A nanobody against bacterial ribonuclease Z

The surface that the nanobody covered on bacterial ribonuclease Z combined a largely hydrophobic helical face, nonpolar strand residues and a long loop rich in acidic side chains. All structures were predicted, and all effects on binding were computed from them rather than measured.

Target sequence: MSIELLNGNTLVFKVSENGEIGDLNVEGEVVNFVADMLDVNTEVIHLIKNNLIKFGESIYKRKGSFVIVSKISFDDSLNIVPTMQEAFDFIEMEEIERQLEL

Starting binder: EVQLVESGGGVVQPGGSLRLSCAASGFIFFLNDFYWYRQAAGIERELIASIDLFDDIFYVKSVKGRFTISRDNSENTMYLQMNSLRAEDTGLYYCAKSKQTLQLGNPPPSEDYLYWGQGTLVTVSS

The predicted pose of the binder on its target:
Amino acid sequence: MSIELLNGNTLVFKVSENGEIGDLNVEGEVVNFVADMLDVNTEVIHLIKNNLIKFGESIYKRKGSFVIVSKISFDDSLNIVPTMQEAFDFIEMEEIERQLEL
Amino acid sequence: EVQLVESGGGVVQPGGSLRLSCAASGFIFFLNDFYWYRQAAGIERELIASIDLFDDIFYVKSVKGRFTISRDNSENTMYLQMNSLRAEDTGLYYCAKSKQTLQLGNPPPSEDYLYWGQGTLVTVSS
């Protein structure tokens, strides 16, 4: 299971084809999250979609960003992009927006 | 590393109240499901309450209405407010968390896949 801290505040984690993730026992001020769902098909997406929505809501409530990397754009309320680079770019823009709103 | 430290246990009269705390570190607190277990002498630990990352709460029948689980994500602490205590509530109380930090699918964690605190003793005696 791949877990990666980017710039010290963004956690990248892989969602398995079964819709599971590994242990995220990472200390630090992680505020942003990227879910790599490239291996997750439509059937599994339907099983976990509501939890993804709830997770995203909790992250934004804490002033963080949540982006999903998937070729399938399965929900308009989630930030879904087709590549990891687009996910990082999205988060960077949201961080700038948050800092300017202070 | 993962640490769960319980506190707030003590001796109390029947009908009294205690508030247990579980201070957590070494992981991203708000992404986790948390559990309270208790163990009376000579008995297996039993689940008594849980709170998941979405704040959905479960209680076993014997404590429902008397105990309240909660958490404070800003303080990385889970609580168990215990009211109307009875002698049968005496035991060692443990907080626990799943080794699987975020569950997006269906299966609940096995007890074999929990991190455990050291426990705090609650004694309800006249």

Numbering is sequential along each chain, without an antibody scheme. Mutations were made in the binder's recognition loops, CDR1 to CDR3, always on the best design so far.

1. Lys97Leu/Leu104His/Pro107Tyr altered CDR3, where Lys97 grazed target Asn25, Leu104 rested on target Ile48 and Pro107 had no stable partner. The mutations yielded a binder predicted to be looser than the start. No reliable pose emerged, so the cause remained uncertain, although histidine may have been too polar a partner for Ile48.

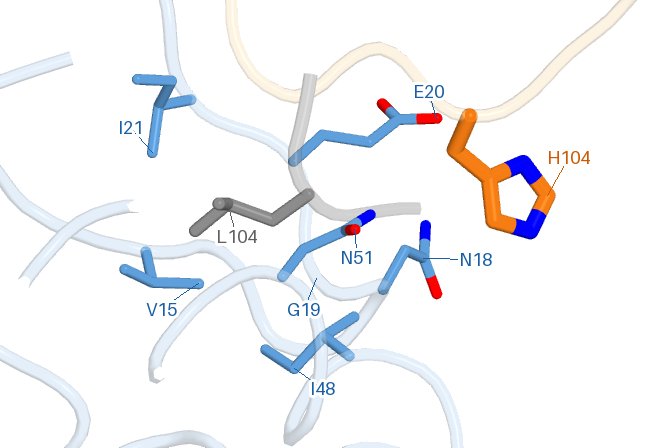
Leu104His is overlaid on the earlier pose near target Ile21, Ile48 and Asn51, with the old side chain gray, the new one orange and target residues blue. Throughout, dashed lines are the polar contacts of just the one model drawn; some don't hold up in repeat predictions, and the text doesn't count them.

2. Phe30Ser/Thr101Ile replaced a CDR1 ring lying against target Phe33, Ile59 and Arg62, and a CDR3 threonine hydrogen-bonded to target Asp23 and the Leu24 backbone. The predicted result was a loss of binding. The variant could not be placed with confidence; removing the ring, the threonine hydroxyl or both may have been responsible.

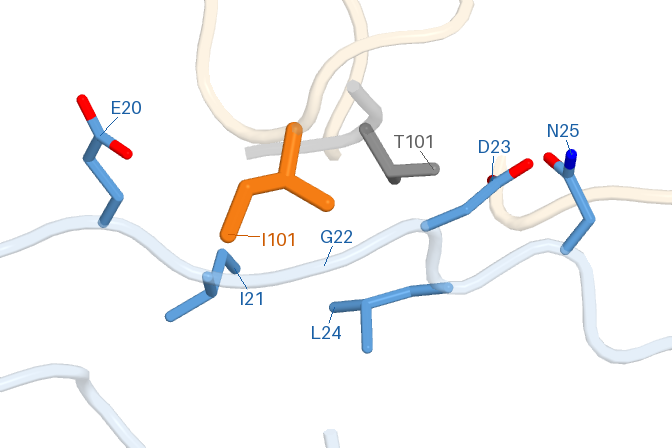
Thr101Ile is overlaid on the earlier pose beside target Asp23 and Leu24.

3. Gly105Leu/Pro107Arg changed two CDR3 residues, of which the glycine brushed target Asn51 and the proline made no lasting contact. The prediction was a large improvement, and both mutations were carried forward. Leu105 lay against target Gly19, Leu47 and Ile48, while Arg107 formed a salt bridge with target Glu20. Binder Ile28, Asn106 and Tyr115 also gained hydrogen bonds to target Val26, Asn51 and Asp23, respectively. Nonpolar burial and charge pairing were both plausible contributors, but their shares could not be separated.

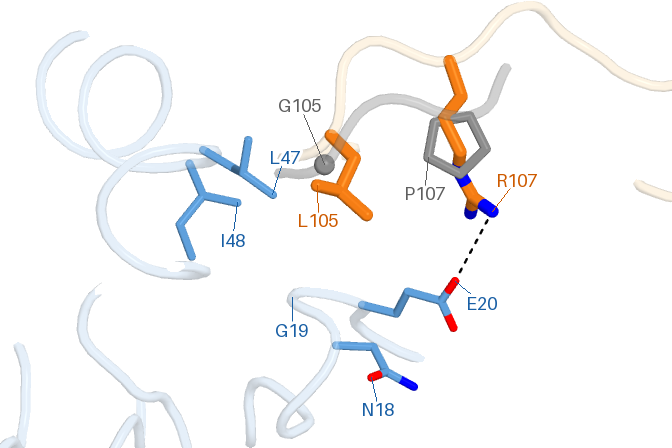
Gly105Leu/Pro107Arg is shown with target Gly19, Glu20, Leu47 and Ile48.

4. Thr101Arg/Leu104Asp placed charges where threonine touched target Leu24 and leucine nestled among target Val15, Ile21, Ile48, Asn51 and Leu52. The pair yielded a far looser binder in the prediction. No dependable pose was found. Burying a carboxylate in that hydrophobic pocket would probably be costly, though the arginine may also have contributed.

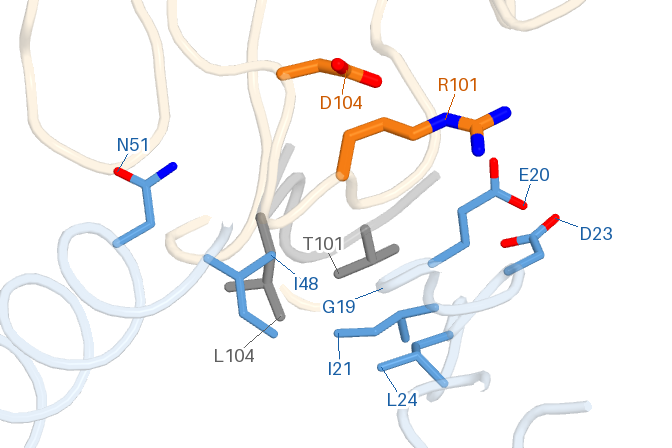
Thr101Arg/Leu104Asp is superimposed on the earlier pose among target Ile21, Leu24, Ile48 and Asn51.

5. Phe30Met/Tyr115Phe removed the ring contacting target Phe33, Ile59 and Arg62, along with a CDR3 hydroxyl bonded to target Asp23 and Asn25. The computed result was a loss of binding. Met30 kept Phe33 and Arg62 but lost Ile59, and Phe115 held no persistent contact. Either reduced packing or the missing hydrogen bonds could have accounted for the decline.

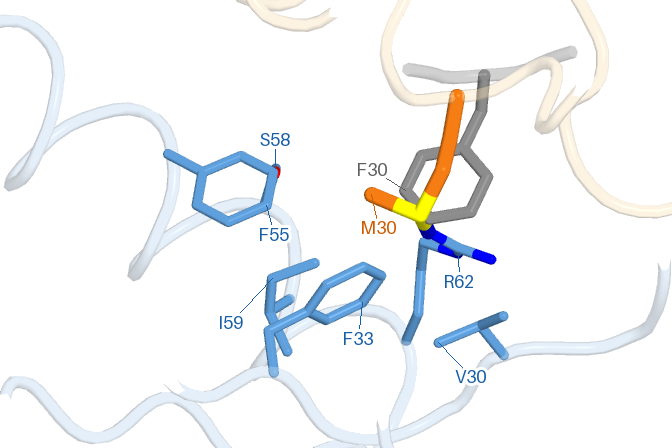
Phe30Met is shown against target Phe33, Ile59 and Arg62.

6. Phe27Gln/Gln100Tyr/Arg107Lys affected a CDR1 ring resting on target Asn25, a CDR3 glutamine skimming target Glu20 to Gly22, and the arginine paired with Glu20. The prediction was a large regression from the best design so far. Lys107 preserved the salt bridge but not the packing, while Gln27 and Tyr100 made only glancing contacts. Hydrogen bonds to target Val26 and Asp23 also disappeared, suggesting a poorer fit along the acidic loop.

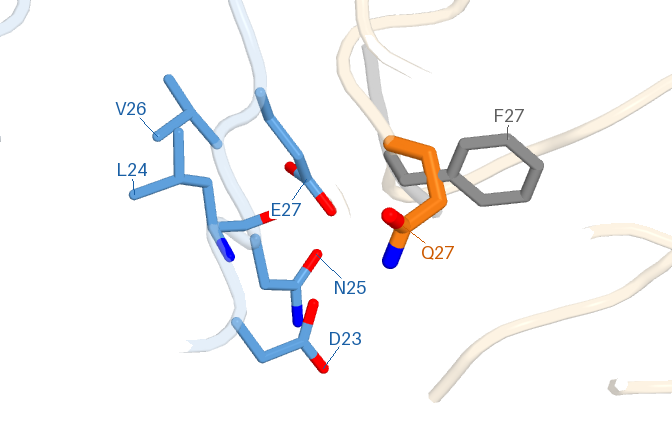
Phe27Gln is shown beside the target loop from Asp23 to Glu27.

7. Phe54Trp enlarged a CDR2 ring that lay on target Asn51, Lys54 and Phe55. This single mutation yielded a binder modelled as looser. Tryptophan touched the same residues, so the contacts did not explain the difference.

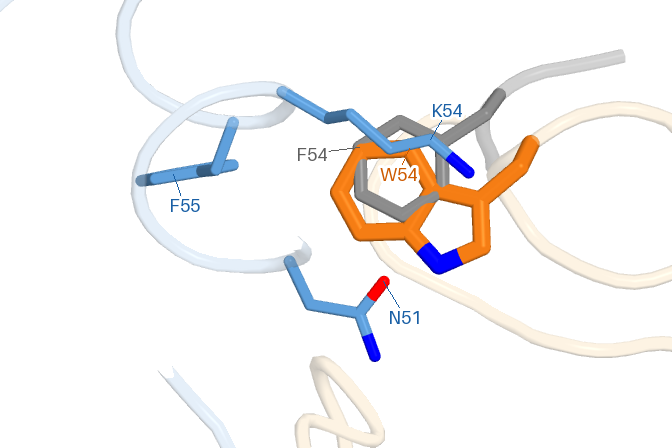
Phe54Trp is shown with target Asn51, Lys54 and Phe55.

8. Ile28Thr/Phe54Trp combined the same enlargement with a change in CDR1, where isoleucine contacted target Val26 and Val30 and shared a backbone hydrogen bond with Val26. The expected result was a loss of binding. Thr28 and Trp54 bonded to the backbones of target Val26 and Asn51, respectively, but their packing against the valines and Phe55 was gone. The new polar bonds apparently did not repay the lost nonpolar contact.

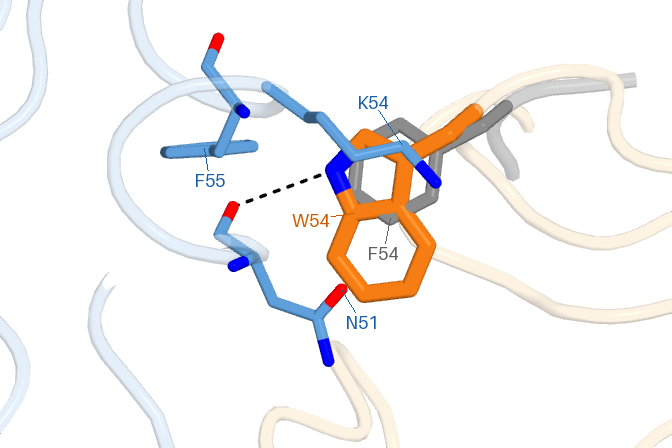
Phe54Trp appears beside target Asn51, Lys54 and Phe55.

9. Phe30Arg/Leu105Gly/Tyr113Asp replaced the ring on target Phe33, Ile59 and Arg62, the leucine on target Gly19, Leu47 and Ile48, and a CDR3 tyrosine without a regular partner. The computation showed a large regression. The pose was uncertain, but a positive charge near Arg62 and the loss of leucine packing were both plausible causes.

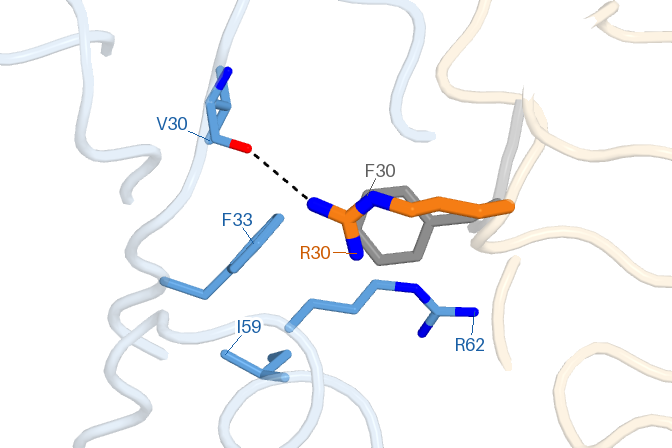
Phe30Arg is shown near target Val30, Phe33, Ile59 and Arg62.

10. Gly26Ile/Leu53Trp added bulk where the CDR1 glycine lightly touched target Asn25 and Glu27 and the CDR2 leucine just reached target Phe55. The pair yielded a binder predicted to be looser. Trp53 spread over target Asn51, Lys54 and Phe55, and binder Phe27 reached target Val26, but binder Ile28 lost its hold on Val26 and Val30. That loss may have outweighed the added contacts.

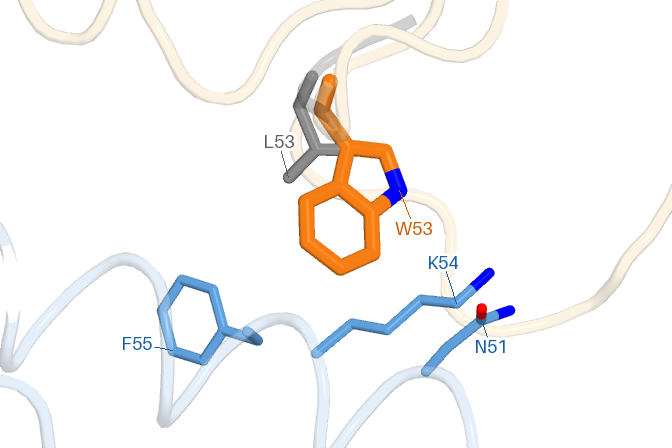
Leu53Trp is shown against target Asn51, Lys54 and Phe55.

11. Gly26Pro/Ile28Leu/Lys97Val changed the same glycine, the isoleucine on target Val26 and Val30, and a lysine by then hydrogen-bonded to target Asn25. The modelled result was a loss of binding. None of the new residues kept a stable contact. Altered CDR1 shape or removal of the lysine's amino group may have disengaged this edge of the interface.

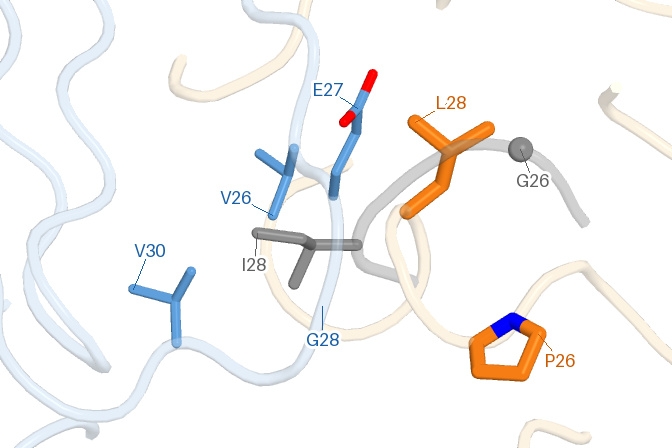
Gly26Pro/Ile28Leu is shown beside target Val26, Glu27 and Val30.

12. Leu102Gln put an amide in place of a CDR3 leucine seated among target Phe13, Ile21 and Phe55. The prediction was a large regression, attributable to this position alone. No trustworthy pose remained, probably because glutamine would have to shed water without finding hydrogen-bond partners among those side chains.

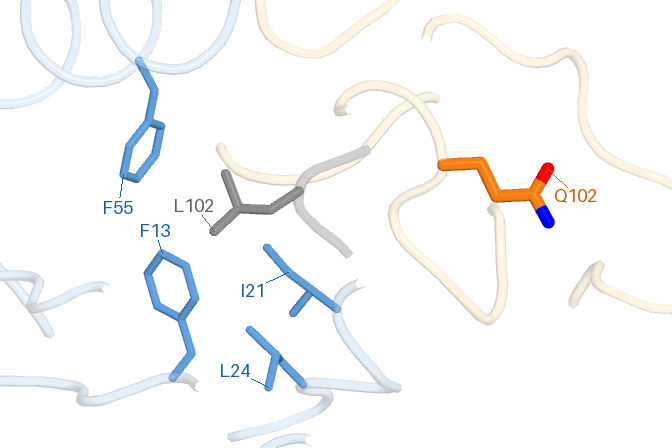
Leu102Gln is overlaid on the earlier pose among target Phe13, Ile21, Leu24 and Phe55.

13. Leu104Phe introduced a ring where leucine contacted target Val15, Ile21, Ile48, Asn51 and Leu52. It yielded a binder predicted to be tighter and was carried forward. Phe104 gave up Val15 but reached target Phe13 and Phe55, keeping its other contacts and the backbone hydrogen bond to Asn51. Binder Gln103 gained a bond to the target Ile21 backbone, although bonds to target Val26 and Asp23 were lost. The larger nonpolar group probably filled the pocket more completely.

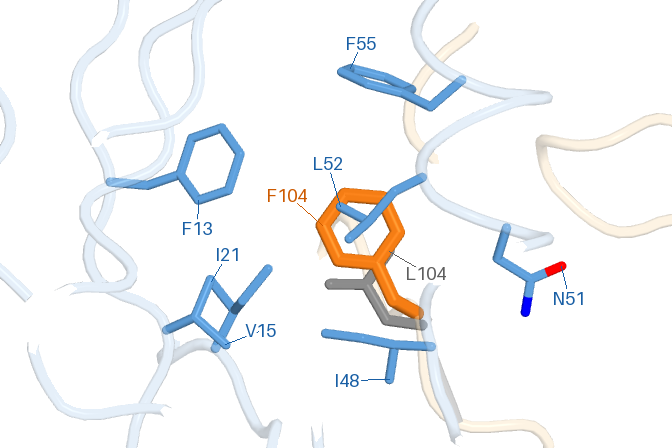
Leu104Phe is shown among target Phe13, Ile21, Ile48, Leu52 and Phe55.

14. Phe30Trp/Thr101Lys enlarged the ring on target Phe33, Ile59 and Arg62 and replaced a threonine that now only grazed target Leu24. The computed result was a large loss of binding. Trp30 exchanged Ile59 for target Phe55, Lys101 leaned on Leu24, and binder Gln103 lost its bond to target Ile21. A poorer fit at either position was possible, but these modest shifts did not explain the size of the effect.

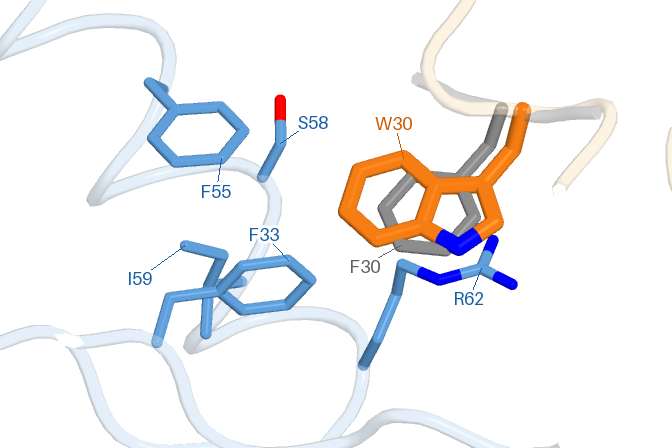
Phe30Trp is shown with target Phe33, Phe55, Ile59 and Arg62.

15. Asp55Gly/Ile57Pro/Gln103Asn changed two CDR2 residues lacking consistent target contact and shortened the glutamine that touched target Ile21 and bonded to its backbone. The prediction was an improvement, and all three were carried forward. Gly55 and Pro57 found no partner, and Asn103 merely brushed target Asn51. However, binder Ile28, Lys99 and Thr101 gained backbone-to-backbone hydrogen bonds with target Val26, Asp23 and Gly22, respectively. The loops may have settled into better register, though no single mutation could be credited.

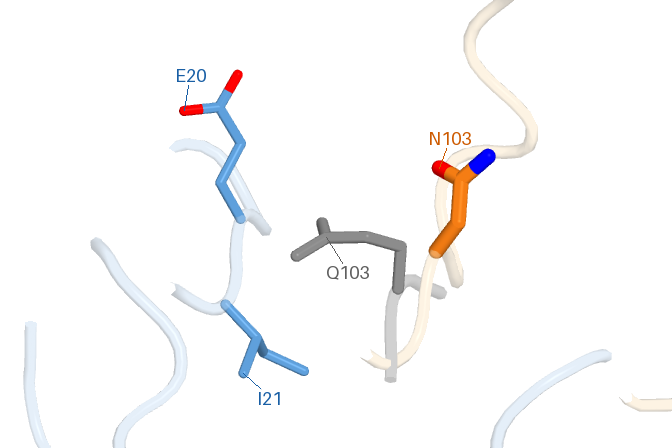
Gln103Asn is shown beside target Glu20 and Ile21.

16. Thr101Gly/Asn103Thr/Tyr115Gly replaced the threonine bonded to the backbones of target Gly22 and Leu24, the asparagine near target Asn51, and the tyrosine bonded to target Asp23 and Asn25. The prediction was a regression from the best design so far. None of the replacements held a lasting contact, and binder Lys99 lost its bond to Asp23. Missing hydroxyls and added flexibility probably disrupted the polar network.

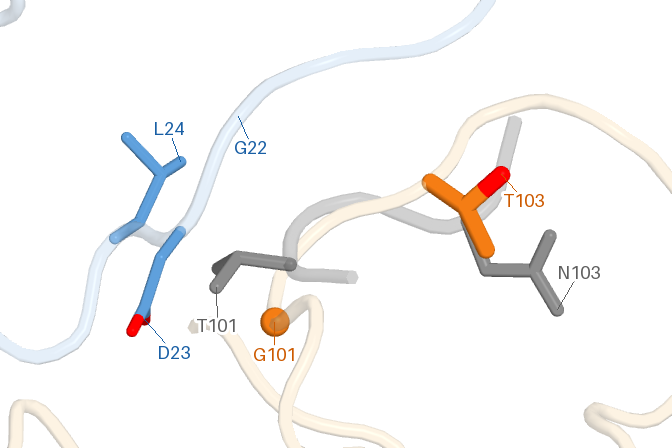
Thr101Gly/Asn103Thr is shown along target Gly22, Asp23 and Leu24.

The best design overall came from trial 15 and carried Asp55Gly/Ile57Pro/Gln103Asn/Leu104Phe/Gly105Leu/Pro107Arg. It was predicted to bind far better than the start, with a confidently modelled interface.

Final binder: EVQLVESGGGVVQPGGSLRLSCAASGFIFFLNDFYWYRQAAGIERELIASIDLFGDPFYVKSVKGRFTISRDNSENTMYLQMNSLRAEDTGLYYCAKSKQTLNFLNRPPSEDYLYWGQGTLVTVSS

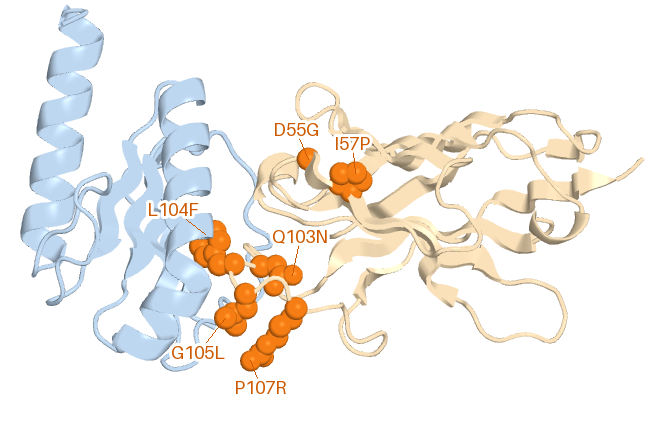
The whole final complex shows the target in pale blue and the binder in pale orange, with side chains that differ from the start as orange spheres.

The predictions favored a hydrophobic center in binder CDR3: leucine at 102 against target Phe13, Ile21 and Phe55, phenylalanine at 104 in the adjoining pocket, and leucine at 105 over target Leu47 and Ile48. Around it, they favored keeping binder Ile28 on target Val26 and Val30, binder Phe30 on target Phe33, Ile59 and Arg62, and binder Phe54 on the helical face. Along the acidic loop, the preferred binder offered arginine at 107 to target Glu20, threonine at 101 to the target backbone, and tyrosine at 115 to target Asp23 and Asn25.

The clearest changes to avoid in the binder were polar glutamine at 102 and bulkier tryptophan at 54, each tested alone. Combined mutations argued less directly against polar or charged residues at 104, replacing Ile28, Phe30 or Thr101, and removing the hydroxyl of Tyr115.